# Mutating a minibinder against a TfoX/Sxy family protein

The target was a TfoX/Sxy family protein from Ottowia beijingensis, or possibly one domain of it: MTSPLSLLDRIRQRLADVPQVVEKKMFGATAFLVNDKMCINAIERELMVRIDPAQHDELAAREGCSTVVMNGKPYRGYIDVDGAVLETDAALEEWVRRALAYNEKAPVSRKRRKD

The starting design was an 84-residue minibinder: SKRREEIIKEIAKYLKKLLSGEISLEESTVEYVLMVAIWPLKHLIRKVKKAKKIDYKILKKAKKLLKIAEKLLKKVHEIKKANQ

Predicted structure:
């Protein structure tokens, strides 16, 4: 089977040299946690990316991007990115880079229960 | 599809544990897990609505779970605000 690289495989390539990456598969999505913090979630051809809240309005205004909203509440710092704007490796690489840059600053959102 | 049914089943199982109290809404992981349940549900609803042949059974289940998950997430936010 010689399919083109999946979005997941393309993300894995860009995280290959990043320490402390854990993948969790839940509810049909794959969460990439870096340093025990949510970094990127992927489902099919879409991403939810955690980025610097100071850059939120600019990033959310981009084509194929929007603010993550849950029960009417906008989540500043969380961007929903459509697969149509992730087709080039350059585009995906930029989102991964932004997510990693913020990940270093982000507070830990949960503790791991298994050790 | 079959994969969509499995996603719905997995989410329903988790939400049932929250509703019964088996998992406390005060556990530190609950907000995150609810966010990653809501996100796939919204994605699934969009895809089902755009399909050439709409699976209304899946759509109804997904919408029901979405309402429950969002209500629970609101409750988690209220608890966290009260506990700060």
């Amino acid at each position: 089977m010689t399919s083109p690289l999946s979005l997941l495989d393309r993300i894995r390539q860009r995280l290959a040299d990043v320490p402390q990456v854990v993948e969790k598969k839940m509810f049909g999505a794959t969460a990439f946690l870096v340093n025990d913090k949510m970094c990127i979630n992927a489902i099919e051809r879409e991403l939810m990316v955690r980025i610097d809240p100071a850059q939120h309005d600019e990033l959310a205004a981009r084509e194929g991007c929007s603010t993550v909203v849950m029960n009417g509440k906008p989540y500043r710092g969380y961007i929903d990115v459509d697969g149509a704007v992730l087709e080039t490796d350059a585009a995906l690489e930029e989102w991964v880079r932004r997510a990693l840059a913020y990940n270093e600053k982000a507070p830990v959102s949960r503790k791991r229960r298994k050790d | 599809s079959k994969r969509r049914e499995e996603i719905i089943k997995e989410i329903a199982k988790y939400l049932k544990k929250l509703l019964s109290g088996e998992i406390s809404l005060e556990e530190s992981t609950v907000e995150y897990v609810l966010m990653v349940a809501i996100w796939p549900l919204k994605h699934l609803i969009r895809k089902v609505k755009k399909a050439k042949k709409i699976d209304y059974k899946i759509l109804k289940k997904a919408k029901k779970l979405l309402k429950i998950a969002e209500k629970l997430l609101k409750k988690v936010h209220e608890i966290k605000k009260a506990n700060q």

The site combined a surface of strands, bearing target Met26, Asn41, Ile43 and Met48, with loops carrying Phe27, Met70 and Tyr75. The binder's second helix lay across the strands, its first met target Phe27, and its third met target Met70 and Tyr75. All structures and binding effects described here were computed, not measured.

## 1. Aspartate in place of Thr29

This mutant matched the starting design in silico and was set aside. Neither side chain, on the second helix, made a lasting target contact. Binder His77 lost its hydrogen bond and packing with target Tyr75 at no apparent cost.

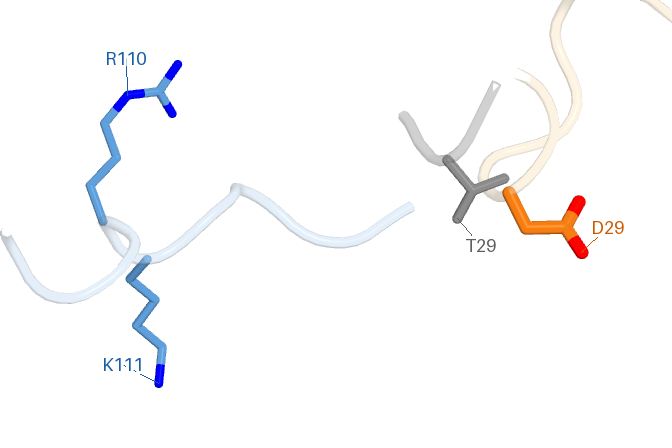
Aspartate (orange) in place of binder Thr29 (gray), with target Arg110 and Lys111 (blue). Only one of the repeated predictions is pictured each time, with dashes for its possible hydrogen bonds; a bond that most other predictions lack is treated as absent in the text.

## 2. Aspartate in place of Glu31

Shortening this second-helix acid left predicted performance about level, so glutamate stayed. Glu31 had only grazed target Tyr75, so aspartate probably gave up little by falling out of reach.

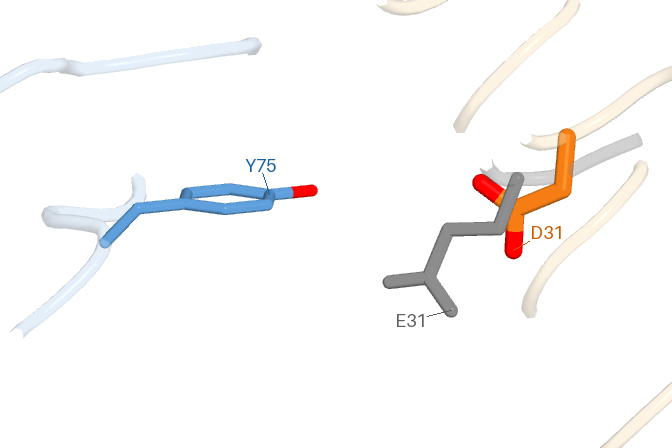
Aspartate in place of binder Glu31, with target Tyr75.

## 3. Glutamine in place of Ile11

The mutant performed much like the starting design in silico and was not kept. Both side chains rested against target Phe27 from the first helix, suggesting that glutamine's methylene groups could stand in for isoleucine.

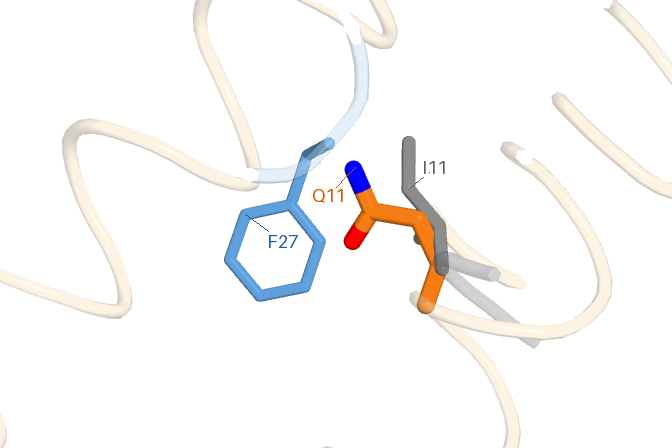
Glutamine in place of binder Ile11, with target Phe27.

## 4. Alanine in place of Ser28

This loop mutation was roughly neutral in silico and was dropped. Serine had no stable partner, whereas alanine touched target Lys111, apparently too small a gain to matter.

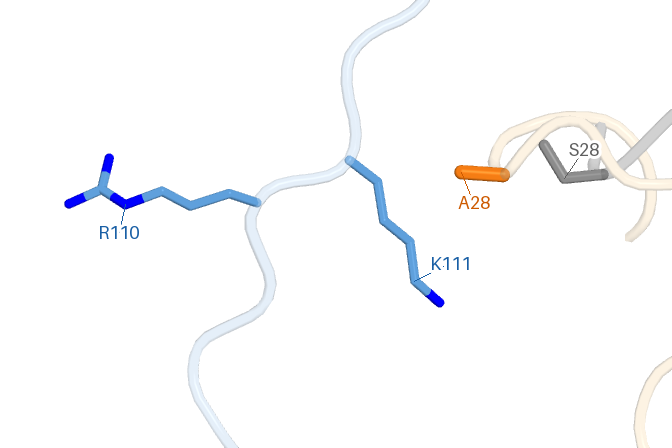
Alanine in place of binder Ser28, with target Arg110 and Lys111.

## 5. Histidine in place of Trp39

The mutant outperformed the starting design in silico and became the best design so far. From the second helix, tryptophan had covered target Asn41, Ala42, Ile43, Glu46, Leu47 and Met48. Histidine still met Ile43, Leu47 and Met48, and it hydrogen-bonded to Asn41. A smaller, polar ring probably suited this mixed polar and nonpolar patch. Elsewhere, binder Tyr32 reached target Leu33, and the backbone of binder Glu70 hydrogen-bonded to target Asn71.

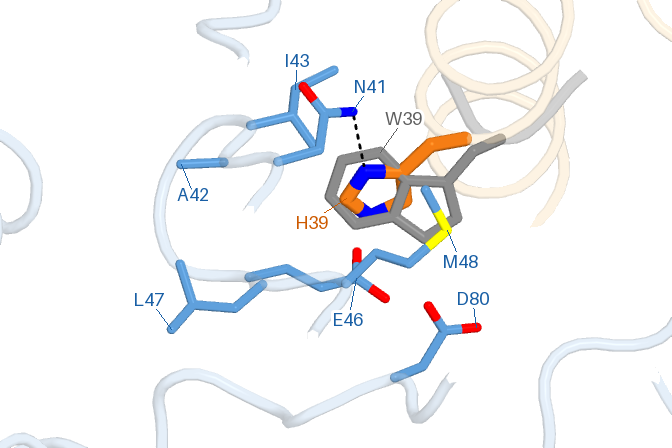
Histidine in place of binder Trp39, with target Asn41, Ile43, Leu47 and Met48.

## 6. Aspartate in place of Lys74

Reversing this third-helix charge made little difference in silico, and lysine stayed. Aspartate hydrogen-bonded to target Asn71, which lysine had merely brushed, but binder Glu70 lost its backbone bond to that residue. The two effects may have cancelled.

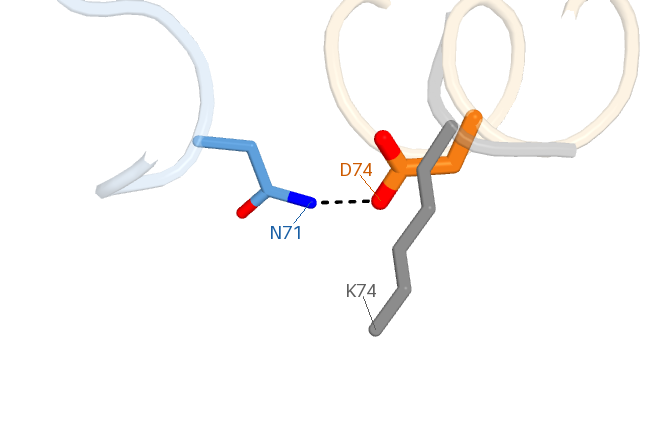
Aspartate in place of binder Lys74, with target Asn71.

## 7. Isoleucine in place of Val33

This mutant underperformed the best design so far in silico and was discarded. Valine had nestled against target Met26 and Phe27, whereas isoleucine held no lasting contact. The binder shifted, gaining a salt bridge between its Glu31 and target Arg50 but losing contacts from its Ile7 and Glu10 to target Phe27. The original fit may have left no room for another carbon.

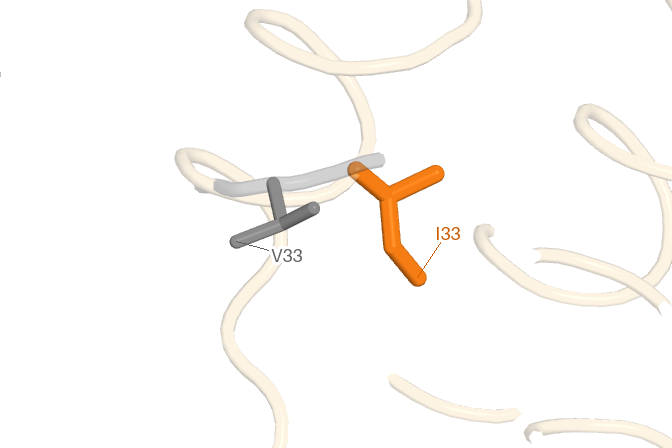
Isoleucine in place of binder Val33, with the previous binder superimposed on the new pose.

## 8. Tyrosine in place of Glu10 and leucine in place of His39

The double mutant underperformed by a wide margin in silico, and neither mutation was kept. Tyrosine still touched target Phe27 but lacked glutamate's hydrogen bond to its backbone and contact with Met26. Leucine met target Ile43 and Met70 but could not hydrogen-bond to Asn41. Either loss of polar chemistry could have contributed.

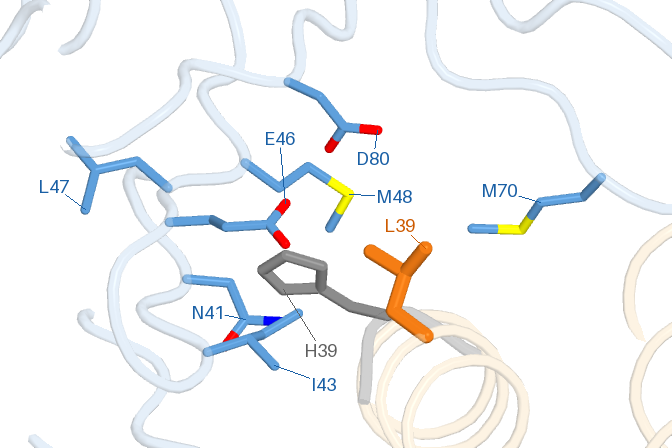
Leucine in place of binder His39, with target Asn41, Ile43 and Met70.

## 9. Leucine in place of Glu10 and glycine in place of His39

In silico, this pair greatly underperformed the best design so far and was dropped. Leucine lay against target Phe27 without the backbone hydrogen bond, while glycine, having no side chain, gave up histidine's contacts. Their separate costs could not be assigned.

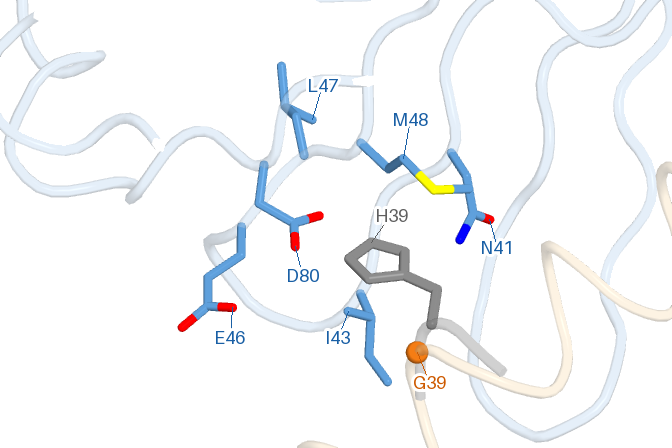
Glycine in place of binder His39, with target Asn41, Ile43, Leu47 and Met48.

## 10. Phenylalanine in place of Tyr32

The mutant underperformed in silico, so tyrosine remained. Tyrosine had touched target Lys24 and Leu33, and phenylalanine added Met26, Ala31 and Met38. Binder Glu70 lost its backbone bond, but mutant 6 had tolerated that, so the contacts offered no clear explanation.

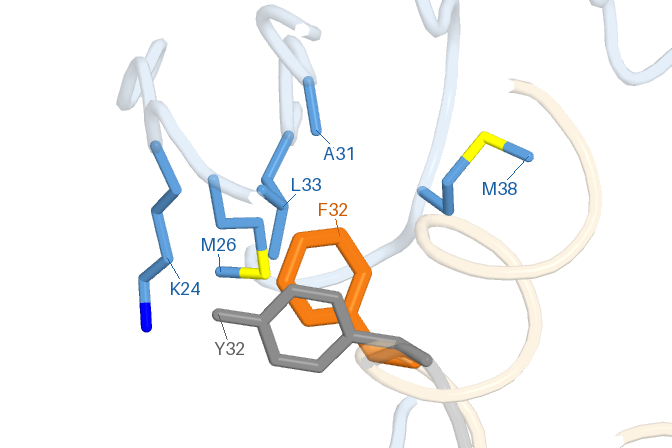
Phenylalanine in place of binder Tyr32, with target Lys24, Met26, Leu33 and Met38.

## 11. Serine in place of Met35

This mutant underperformed severely in silico and was rejected. Methionine had pressed against target Met70, Tyr75 and Tyr78, whereas serine only skimmed the tyrosines, Met38 and Met48. The short polar side chain probably left a hydrophobic hollow unfilled.

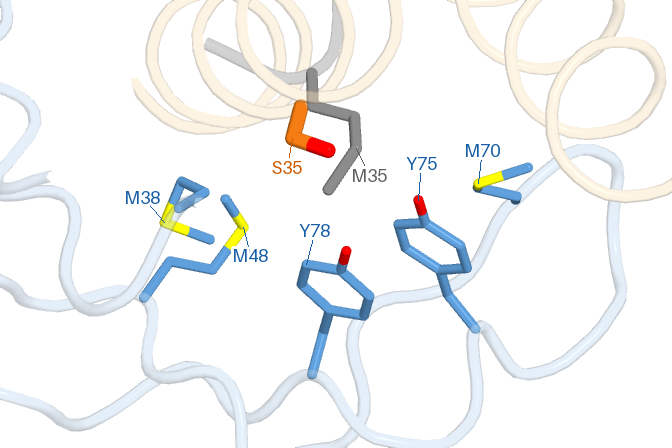
Serine in place of binder Met35, with target Met70, Tyr75 and Tyr78.

## 12. Aspartate in place of Glu10

Predicted performance hardly moved, and glutamate was retained. Aspartate stayed against target Phe27 but lost the backbone hydrogen bond and the Met26 contact, implying that neither was essential.

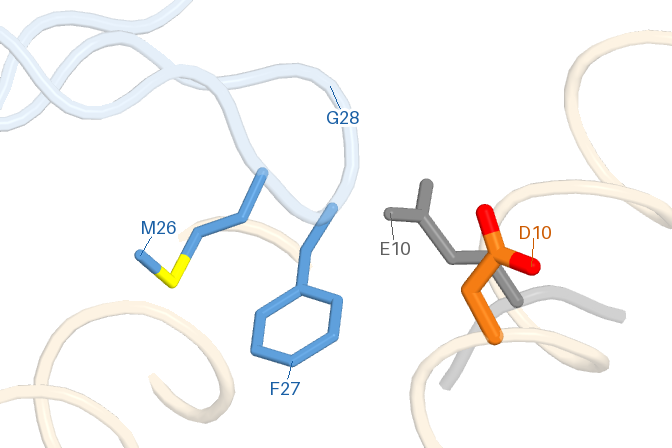
Aspartate in place of binder Glu10, with target Met26, Phe27 and Gly28.

## 13. Phenylalanine in place of Glu10

The mutant greatly underperformed in silico and was discarded. Like aspartate, phenylalanine kept only the packing with target Phe27, so contacts alone did not explain the difference. Taken together, the variants at position 10 hinted that an acid suited it better than a bulky hydrophobic group.

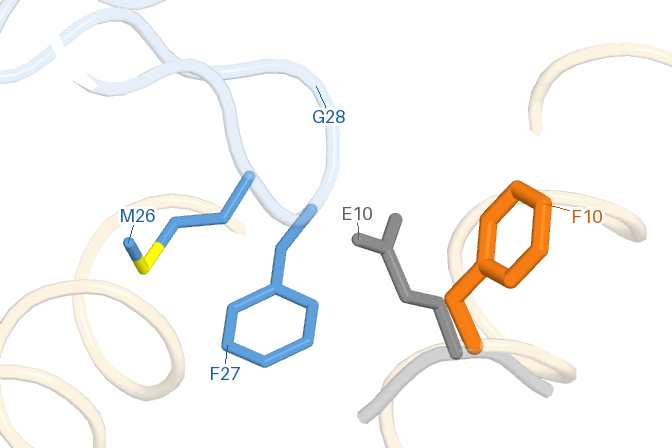
Phenylalanine in place of binder Glu10, with target Met26, Phe27 and Gly28.

## 14. Tryptophan in place of Val36

With this mutation the binder underperformed heavily in silico, and valine stayed. Valine had touched target Met26 and Asn41, while tryptophan also reached Lys24, Ala31, Leu33 and Met38. The large ring may have crowded the space between helix and strands despite its wider reach.

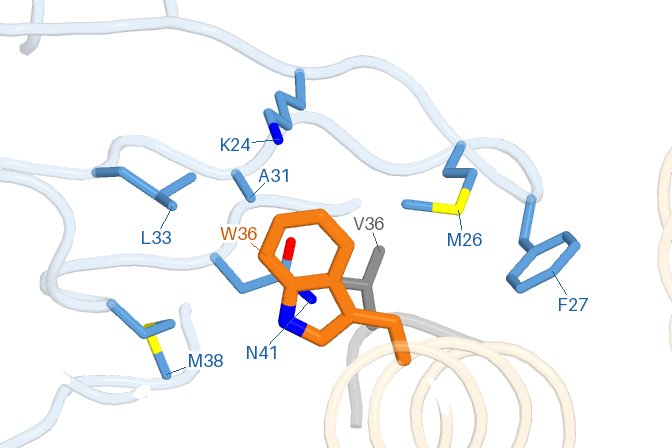
Tryptophan in place of binder Val36, with target Met26, Leu33, Met38 and Asn41.

## 15. Glutamine in place of Pro40

This mutant far outperformed the best design so far in silico and replaced it, now carrying His39 and Gln40. Proline had simply leaned on target Phe27, whereas glutamine hydrogen-bonded to that residue's backbone and lay against Ile43. Binder His39 gained a hydrogen bond to target Glu46, although binder His43 lost one to target Glu44. The new bonds probably helped, and removing proline may also have relieved strain in the second helix.

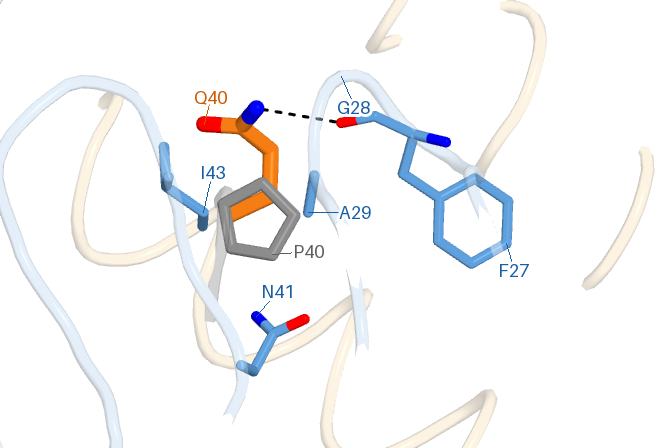
Glutamine in place of binder Pro40, with target Phe27 and Ile43.

## 16. Proline in place of Ser28

The mutant was on a par with the new best design in silico and was not adopted. Serine now grazed target Arg110, and proline made no lasting contact, again suggesting a minor role for this loop position.

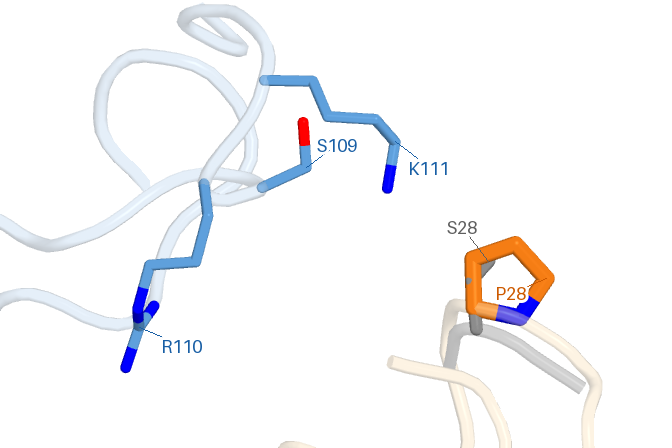
Proline in place of binder Ser28, with target Ser109, Arg110 and Lys111.

## 17. Glutamate in place of Lys74

No appreciable change followed in silico, so lysine remained. Lysine had no stable partner, whereas glutamate hydrogen-bonded to target Asn71. As with aspartate, that bond brought no evident benefit, perhaps because water could satisfy the same groups.

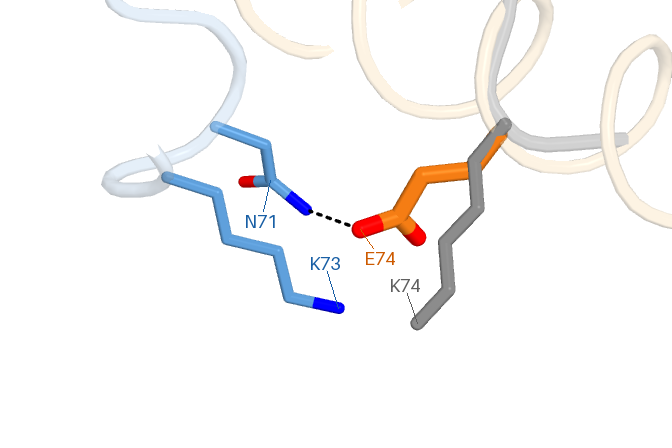
Glutamate in place of binder Lys74, with target Asn71 and Lys73.

## 18. Histidine in place of Glu31 and valine in place of Leu73

The double mutant outperformed the best design so far in silico, and both mutations were kept. Histidine hydrogen-bonded to target Tyr75, which glutamate had only brushed. Valine, on the third helix, preserved leucine's contact with target Met70 and added Tyr75, while binder Met35 gained contact with target Met70. A closer fit around this loop was a plausible cause, though neither mutation was tested alone.

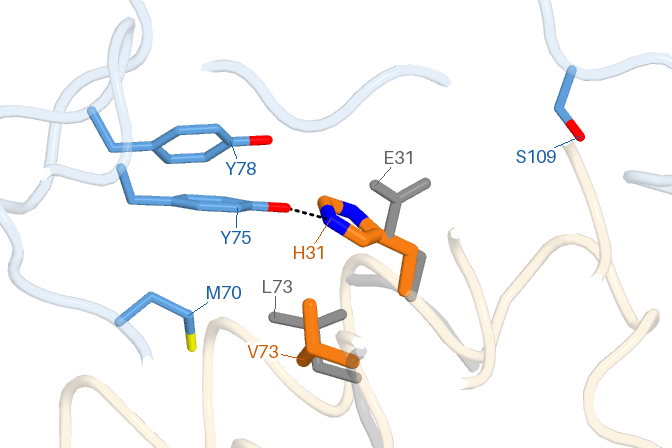
Histidine and valine in place of binder Glu31 and Leu73, with target Met70, Tyr75 and Tyr78.

## The final design and what the target wants

The best design overall carried His31, His39, Gln40 and Val73, far outperformed the start in silico, and had a confidently predicted interface: SKRREEIIKEIAKYLKKLLSGEISLEESTVHYVLMVAIHQLKHLIRKVKKAKKIDYKILKKAKKLLKIAEKLVKKVHEIKKANQ

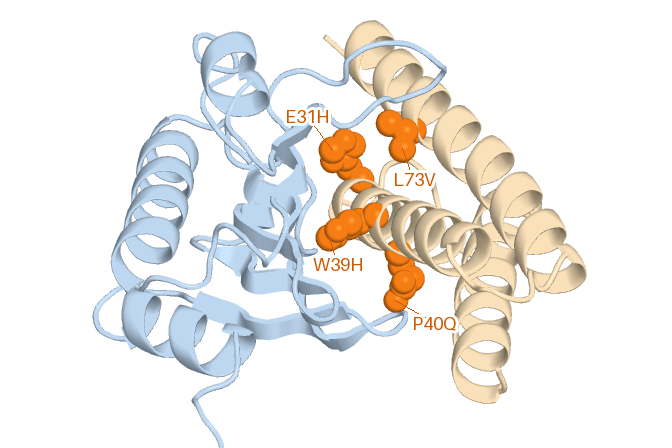
The final complex, with the target pale blue, the binder pale orange and the mutated side chains as orange spheres.

The predictions favored a second helix that combined close packing with hydrogen bonds: histidine at binder position 39 facing target Asn41 and Glu46, and glutamine at 40 reaching the backbone of target Phe27. Around them, they favored compact valines at 33 and 36, a long hydrophobic methionine at 35, tyrosine at 32 and an acid at 10. Histidine at 31 and valine at 73 were favored as a pair beside target Tyr75.

The changes tried at binder positions 11, 28, 29 and 74 mattered little. The predictions argued against extra bulk at 33 or 36, a short polar residue at 35, removal of the hydroxyl at 32, a large hydrophobic residue at 10 and proline at 40. Touching more of the target did not by itself improve predicted binding.